# Side-chain replacements in a minibinder against a short-chain dehydrogenase

The starting design is a 67-residue minibinder whose second strand pairs with a strand of the target, a short-chain dehydrogenase from Gammaproteobacteria. All structures and outcomes described here are model predictions, and none has been measured.

Target: MRQLSDLRAGVALAKSRFGRLDIAVNAAGIANANPALEMETEQWQRVIDINLTGVWNSCKAEAELMQETGGGSIINIASMSGIIVNRGLDQAHYNCSKAGVIHLSKSLAMEWIGKGIRVNSISPGYTATPMKHPP

Starting binder: SRYDMIIRLDPDEDDPDVGMVNILIALRDPDVDEDEVIRMAIRRVREILSDPELRRRFRQRNYYVNQ

Predicted structure:
């Protein structure tokens, strides 16, 4: 689990070195395909903890500093897998975690607009041909 | 310098190819194009997450300033 205290330490480094925080980008990426009937609850929970809870704690720590220095912009990296489901890729935990990041971003945007803190998500997507996928 | 940046890497204890990346940026130049800096930061995060060698080098929490 990505602890809030660890995220606050990183933000504290930005405060001590830079005196402010204007832009933050948060990403977590664990995607272990597994059919839902074969997935252990611990595997599910680990993906939720890293991909969703970690992003939430990042946003909290970053907003604490941003509100002291006039606002800022938070960008959370989600995935098209949080919006659509790719055929042949059994990853319900990952899909739900990324859908959660999208909706968390909308919720925090509404809560924090009055503080001058913008929250957005970016949902990168791929065709399902990973071994033939040059950038 | 148009901005200052910290990159925080927090690899997973059980799978070094997974973890969290945070980029924290302070803008220094009042004329900087904020959207350009955001696009650069997003690109940097995606490069880090797609590079197995970079993730393997950082098997514990690390902070990289102005990278």
């Amino acid at each position: 689990m990505r602890q809030l205290s660890d995220l606050r330490a990183g933000v504290a480094l930005a405060k001590s070195r830079f005196g402010r925080l204007d832009i933050a980008v948060n990403a977590a990426g664990i995607a272990n395909a597994n059919p839902a009937l074969e997935m252990e609850t611990e595997q599910w929970q680990r993906v939720i903890d890293i991909n969703l809870t970690g992003v939430w704690n990042s946003c909290k720590a970053e907003a604490e500093l941003m509100q002291e220095t006039g606002g800022g912009s938070i960008i959370n990296i989600a995935s098209m897998s949080g919006i659509i489901v790719n055929r042949g890729l059994d990853q319900a935990h990952y899909n739900c975690s990324k859908a959660g990041v999208i909706h968390l971003s909308k919720s925090l945007a509404m809560e924090w607009i009055g503080k001058g803190i913008r929250v957005n998500s970016i949902s990168p997507g791929y065709t399902a041909t990973p071994m033939k996928h040059p950038p | 310098s148009r901005y200052d940046m910290i990159i925080r890497l927090d690899p997973d204890e059980d799978d070094p190819d997974v973890g969290m990346v945070n980029i924290l940026i302070a803008l220094r130049d009042p004329d900087v194009d904020e959207d350009e800096v955001i696009r650069m930061a997003i690109r940097r995060v995606r490069e880090i997450l797609s590079d197995p060698e970079l993730r393997r080098r950082f098997r514990q929490r690390n902070y990289y300033v102005n990278q």

Binder residues 19, 21, 23 and 25 form backbone hydrogen bonds along the target from Gly29 to Asp22. Between them, binder Met20, Asn22 and Leu24 face the target's helices. The binder's helix covers target Ile23, Val25, Ile75 and Ile122, while its first and third strands lie against the target surface around Leu13 and Phe18.

Each mutant is made from, and compared with, the best design so far, called the incumbent.

## Mutant 1

With Asp4→Glu + Asp14→Tyr + Arg28→Glu + Glu34→Ser, predicted binding holds steady. Binder position 28 loses its contact and backbone hydrogen bond with target Phe18, and position 34 its salt bridge to target Arg118. Neither interaction appears essential, perhaps because water competes for such polar groups. The starting design remains the incumbent.

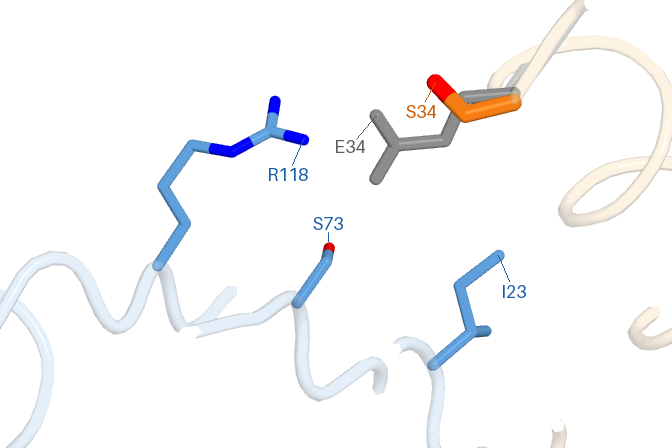
Glu34→Ser near target Ile23, Ser73 and Arg118, with the old side chain gray, the new one orange and target residues blue. Dashes in these pictures mark polar contacts in a single prediction; some don't hold up in repeat predictions, and the text doesn't count them.

## Mutant 2

The verdict on Ile23→Tyr + Leu24→Gln + Glu34→Asp + Val45→Met is destabilizing for predicted binding. Binder Tyr23 preserves the strand pairing, and Met45 reaches target Ala27. Binder Gln24 loses target Glu62 and sets a polar amide against target Val11 and Leu21, a plausible cost. The mutant is discarded.

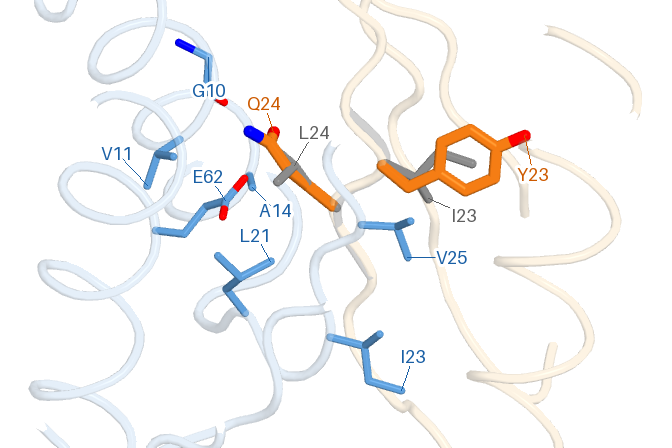
Leu24→Gln and Ile23→Tyr with target Val11, Leu21, Val25 and Glu62.

## Mutant 3

The interface of Asp4→Glu + Ile25→Val + Arg61→Lys + Tyr63→Thr is predicted to be about equal to the incumbent's. Binder Val25 keeps its backbone bonds to target Asp22 and Ile23. Position 61 gives up its salt bridge to target Asp6, and position 63 leaves target Gly10 and Leu13, so these contacts seem dispensable. The incumbent stands.

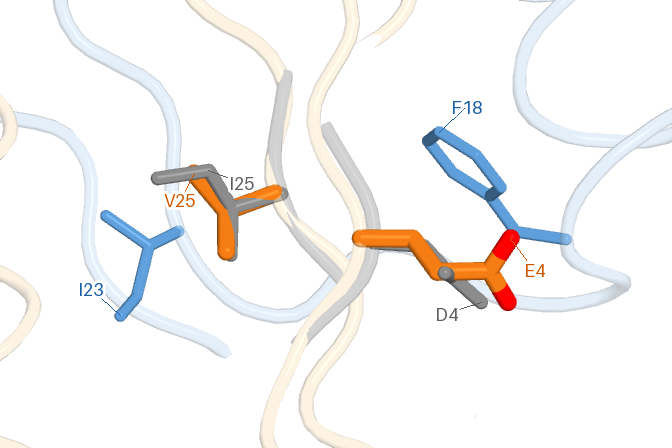
Ile25→Val and Asp4→Glu beside target Ile23 and Phe18.

## Mutant 4

For Val21→Phe + Leu27→Gly + Glu34→Asp + Asn66→Asp, the computed effect on binding is negative. Binder Phe21 adds contact with target Ala27 and Met80. However, Gly27 has no side chain to cover target Asp22 and Ile23, and neighbouring binder Arg28 releases target Phe18. This end of the strand may be loosened, and nothing is retained.

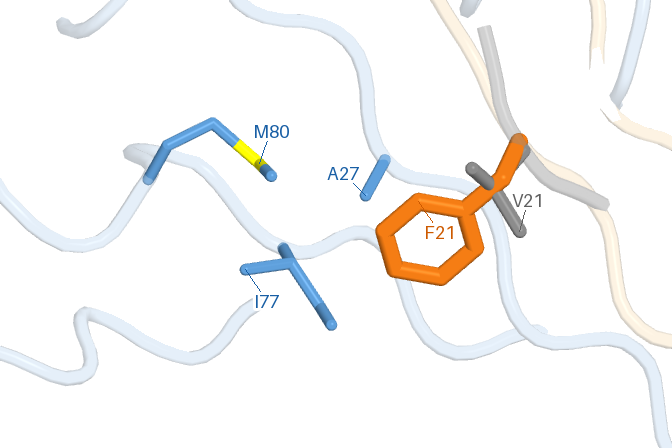
Val21→Phe among target Ala27, Ile77 and Met80.

## Mutant 5

With Ile6→Leu + Asp10→Arg + Arg59→Ala + Tyr64→Phe, the modelled association seems to improve. Binder Phe64 rests against target Leu13, Arg17 and Phe18, where the tyrosine made no lasting contact, while binder Tyr63 and Val65 disengage. Binder position 10 trades a salt bridge with target Arg2 for one with target Asp6, which binder Arg8 also engages. Leu6 keeps the isoleucine's partners.

Ring burial and charge pairing may both contribute, but cannot be separated. All four replacements pass into the new incumbent.

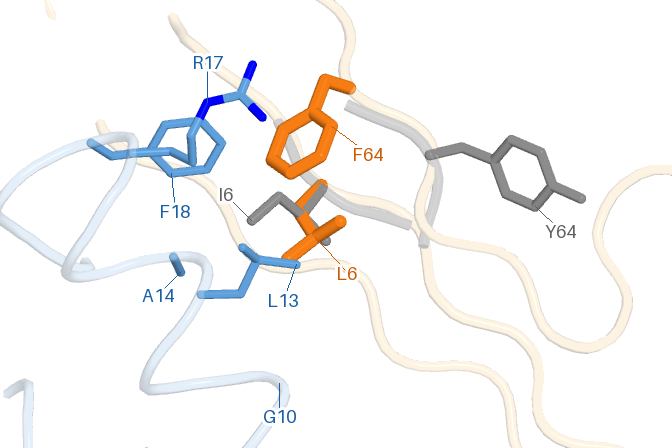
Ile6→Leu and Tyr64→Phe against target Leu13, Ala14, Arg17 and Phe18.

## Mutant 6

On introducing Asp4→Glu + Pro11→Gln + Met20→Leu, predicted binding rises. Binder Leu20 keeps target Ala28 and Gly54 and exchanges target Val55 for Leu7; being less flexible than methionine, it may settle there more readily. Glu4 stays on target Phe18, and Gln11 only grazes target Met1. Elsewhere, binder Asp12 gains target Arg46 and binder Leu49 gains target Ala27. No single cause is isolated, and this mutant becomes the incumbent.

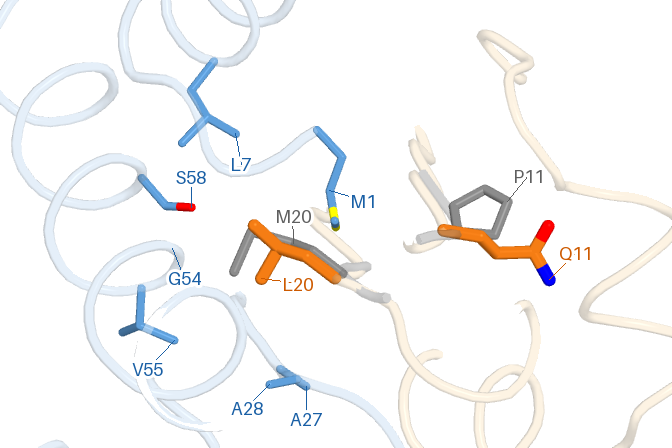
Met20→Leu and Pro11→Gln with target Met1, Leu7, Ala28, Gly54 and Val55.

## Mutant 7

Glu4→Asp + Arg10→Thr + Ile42→Val + Arg46→Met is predicted to destabilize binding. The smaller binder Val42 exchanges target Ile75 for Val25, while Met46 still meets target Pro124. Thr10 moves from target Met1 to Arg2, and binder Arg8 loses its salt bridge to target Asp6. Thinner hydrophobic cover or lost charge pairing could be responsible. The incumbent is kept.

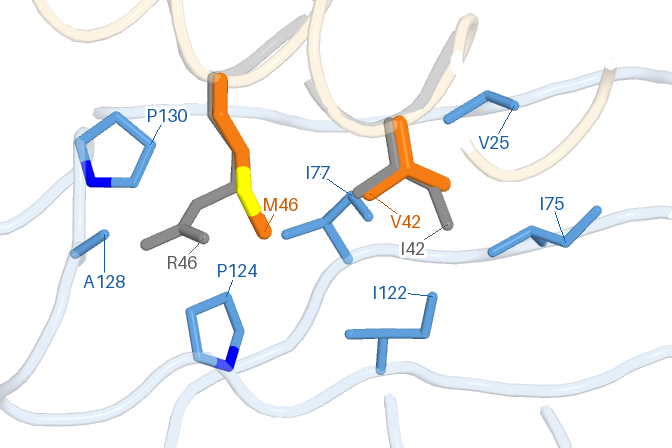
Ile42→Val and Arg46→Met over target Val25, Ile75, Ile77, Ile122 and Pro124.

## Mutant 8

The modelled interface of Asp15→Thr + Leu27→His + Arg28→Leu + Glu34→Tyr is likely worse than the incumbent's. Binder His27 turns from target Asp22 and Ile23 toward Phe18 and Arg20, while Leu28 moves onto target Ile23 and binder Val37 leaves it. Tyr34 hydrogen-bonds to target Arg118. The rearranged cover of target Ile23 may fit less well, and the mutant is set aside.

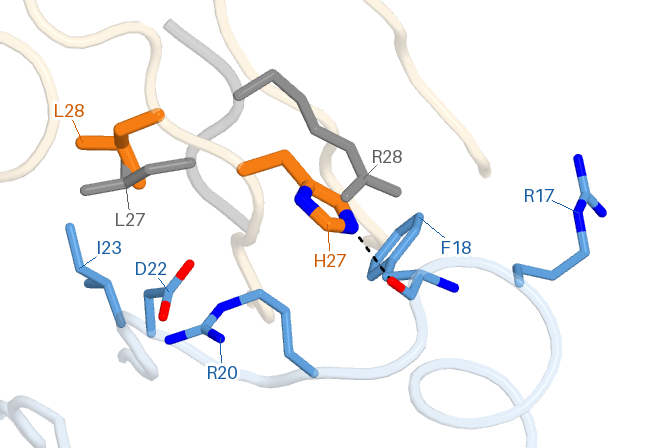
Leu27→His and Arg28→Leu near target Phe18, Arg20, Asp22 and Ile23.

## Mutant 9

The computed outcome of Leu20→Val + Leu24→Val + Ile38→His + Phe64→Asp is strongly negative for binding. Binder Leu24 fills a pocket formed by target Val11, Ala14, Leu21, Ala24 and Glu62, but valine reaches only Leu21. Val20 loses target Leu7 and Gly54. Binder His38 bonds to target Ser73 and Asp64 pairs with target Arg17, apparently without compensating for the lost nonpolar contact. The incumbent stays.

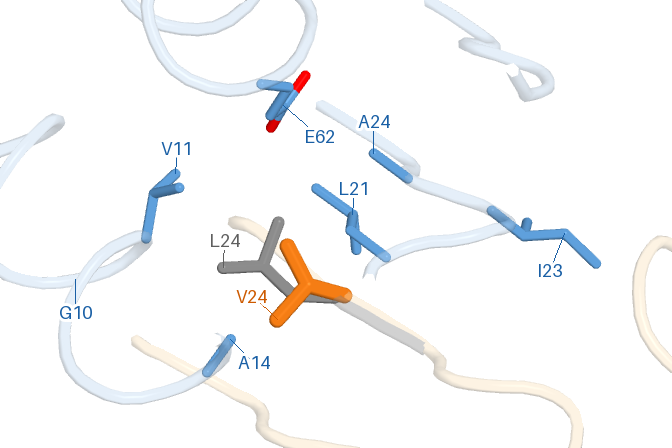
Leu24→Val among target Val11, Ala14, Leu21, Ala24 and Glu62.

## Mutant 10

With Asp12→Glu + Leu24→Ala + Leu27→Gln + Phe64→Leu, the modelled association deteriorates sharply. Binder Ala24 only skims its pocket, and Leu64 keeps target Phe18 but loses Arg17. Gln27 preserves the leucine's contacts, and Glu12 gains salt bridges to target Arg2 and Arg46. The underfilled pocket is a likely liability that added charge pairs do not offset. None of these is adopted.

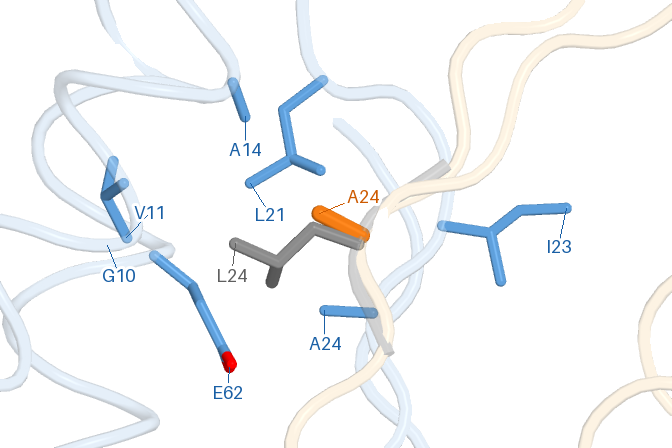
Leu24→Ala with target Val11, Ala14, Leu21 and Glu62.

## Mutant 11

When Leu6→Thr + Leu24→Pro + Leu49→Ile + Phe64→Glu is tried, predicted binding drops steeply. Binder Pro24, a poor strand residue, retains only target Ala14 from the pocket and meets Phe18. Binder Thr6 and Glu64 largely abandon target Phe18, although Glu64 pairs with target Arg17. Ile49 loses target Ala27, Ala28 and Gly29. These combined losses probably explain the fall, and the incumbent is unchanged.

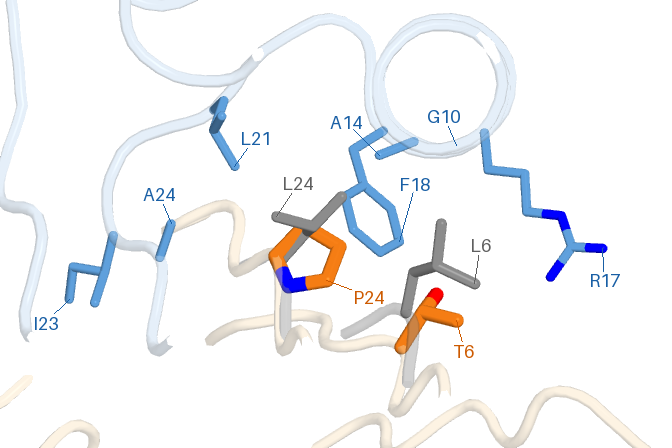
Leu24→Pro and Leu6→Thr near target Ala14, Phe18 and Leu21.

## Mutant 12

Glu4→Asp + Leu20→Ile + Leu49→Glu is judged destabilizing for binding in the model. Binder Ile20 meets target Ala27 instead of Leu7, Ala28 and Gly54, suggesting that branching close to the backbone suits this site poorly. The charged Glu49 only brushes target Ala27. Binder Val21 and Asn22 gain hydrogen bonds, but the mutant is rejected.

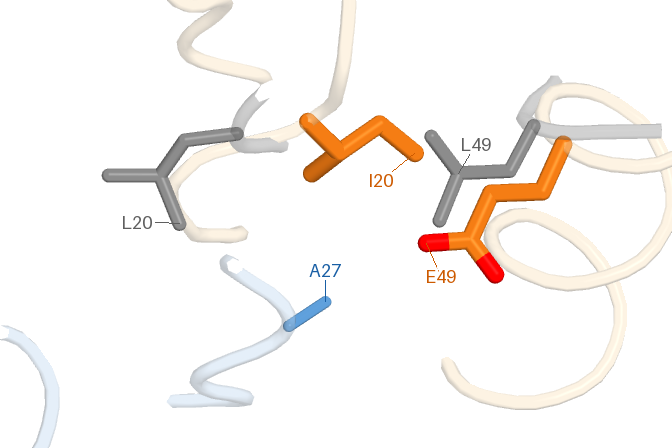
Leu20→Ile and Leu49→Glu beside target Ala27, with the old binder laid onto the new pose.

## Mutant 13

Arg28→Lys + Leu49→Val + Phe64→Leu likely gives a poorer predicted interface than the incumbent. Binder Lys28 keeps only the backbone bond to target Phe18, Val49 retains target Gly29 but not Ala27 or Ala28, and Leu64 loses target Arg17. Each side chain is smaller, so reduced surface coverage is a reasonable explanation. The incumbent remains.

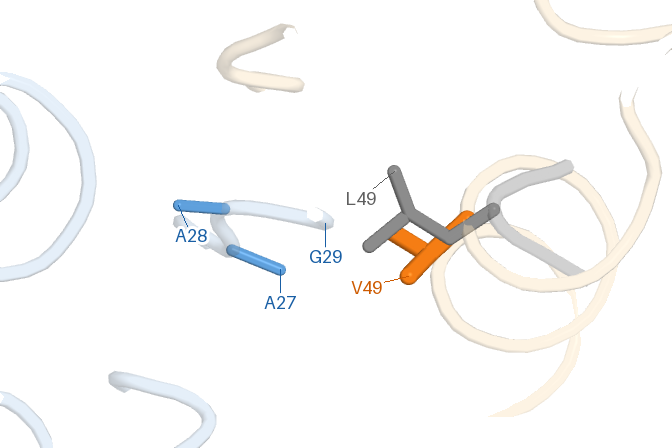
Leu49→Val over target Ala27, Ala28 and Gly29.

## Mutant 14

For Met5→Ile + Ile23→Leu + Glu34→Arg + Phe64→Tyr, the computed effect on binding is strongly negative. The model cannot place this binder reliably, so contacts offer no explanation. Binder Arg34 could repel target Arg118, whereas Tyr64 was already compatible with the starting pose. The mutant is dropped.

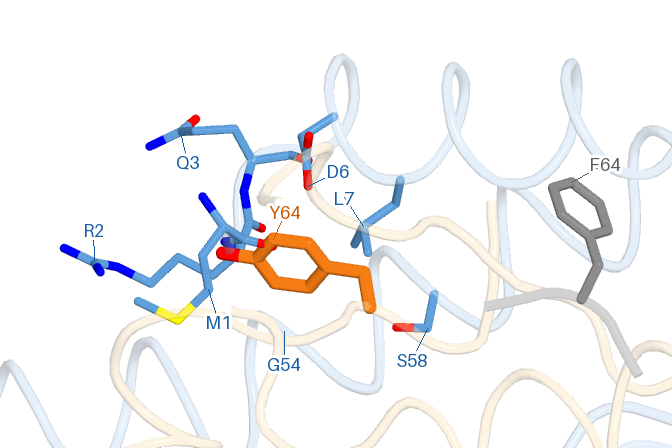
Phe64→Tyr with target Met1, Arg2, Asp6 and Leu7, the mutant laid onto the incumbent's pose.

## Mutant 15

With Arg8→Met + Leu20→Ala + Asn22→Ala + Ala41→Thr, the modelled association seems to weaken. Binder Met8 cannot pair with target Asp6, Ala20 retains only target Ala28, and Ala22 forfeits hydrogen bonds to target Asn26 and Ser58. Thr41 gains firmer contact with target Val25, which apparently does not cover these losses. The incumbent is retained.

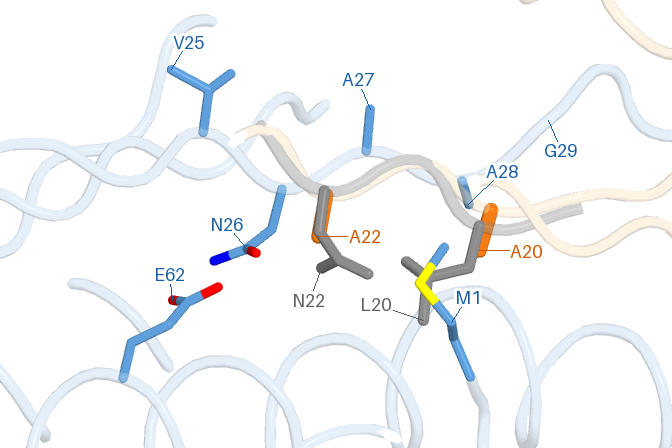
Leu20→Ala and Asn22→Ala near target Met1, Asn26, Ala28 and Glu62.

## Mutant 16

Asp17→Arg + Val18→Leu + Ile23→Val leaves predicted binding about level. Binder position 17 merely grazes target Gly29 and Ile30 with either charge, and Leu18 adds target Arg46 to its contact with Ile50. Binder Val23 keeps the bond to target Val25, as expected for an interaction made by the backbone. The incumbent is not displaced.

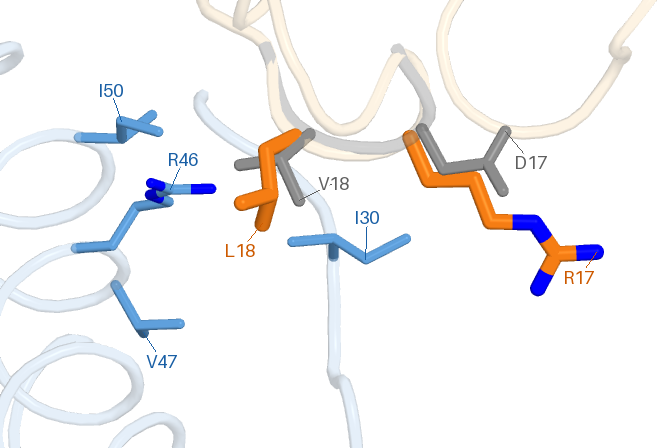
Val18→Leu and Asp17→Arg beside target Ile30, Arg46 and Ile50.

## Mutant 17

The predicted verdict on Arg28→Leu + Glu34→Arg + Val37→Leu + Phe64→Ser is severely destabilizing for binding. No dependable binding geometry emerges, so the cause is uncertain. The replacements remove the binder ring that lies against target Arg17 and Phe18 and again introduce positive charge near target Arg118. Nothing is carried forward.

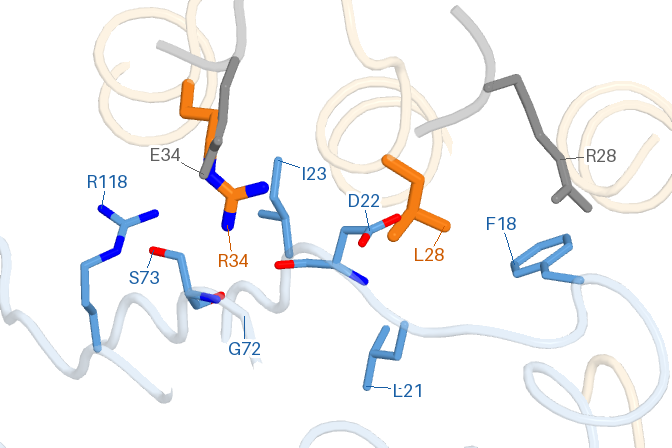
Glu34→Arg and Arg28→Leu with target Phe18, Ile23 and Arg118, the mutant laid onto the incumbent's pose.

## Mutant 18

The interface of Leu6→Glu + Asp15→Val + Arg28→Lys + Glu34→Arg is predicted to be worse than the incumbent's. Binder Glu6 loses target Ala14 and places a charge against Phe18. Arg34 has no salt bridge to target Arg118 and only brushes Ile23. Both may contribute, although Arg34 evidently does not by itself prevent a modelled complex. The incumbent stands.

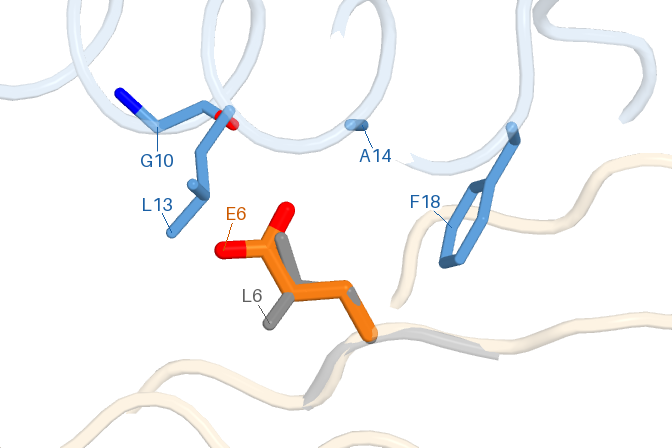
Leu6→Glu against target Leu13, Ala14 and Phe18.

## The final design

Mutant 6 is the best design overall, with a confidently modelled interface and better predicted binding than the start. It carries Asp4→Glu + Ile6→Leu + Asp10→Arg + Pro11→Gln + Met20→Leu + Arg59→Ala + Tyr64→Phe.

Final binder: SRYEMLIRLRQDEDDPDVGLVNILIALRDPDVDEDEVIRMAIRRVREILSDPELRRRFAQRNYFVNQ

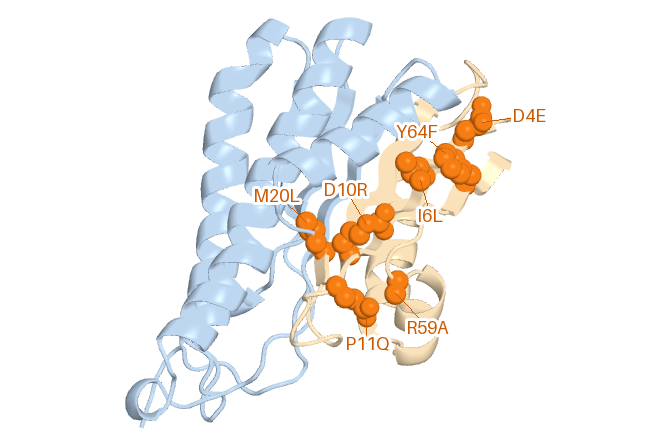
The whole final complex, with the target pale blue, the binder pale orange and side chains that differ from the start as orange spheres.

## What this target asks of a binder

Because every mutant combines replacements, individual preferences are inferences. The predictions favor a binder strand paired along target Asp22 to Gly29, with leucine at binder position 24 filling the pocket by target Val11 and Leu21, and leucine at 20 reaching target Leu7 and Gly54. Between them, binder Asn22 supplies hydrogen bonds to target Asn26 and Ser58.

Around this strand, they favor nonpolar cover: binder Leu6 and Phe64 on target Phe18, binder Leu27 and Ile38 on target Ile23, binder Ile42 over target Ile75, Ile77 and Ile122, and binder Leu49 across target Ala27 to Gly29. Binder Arg8 provides a complementary charge for target Asp6. Valine appears tolerated at binder positions 23 and 25, and the polar contacts of 28, 34 and 61 seem optional.

The predictions disfavor small or β-branched residues at binder positions 20, 24 and 49, polar ones at 6, 24 and 64, and arginine at 34. Above all, they argue against trading hydrophobic contact for additional salt bridges.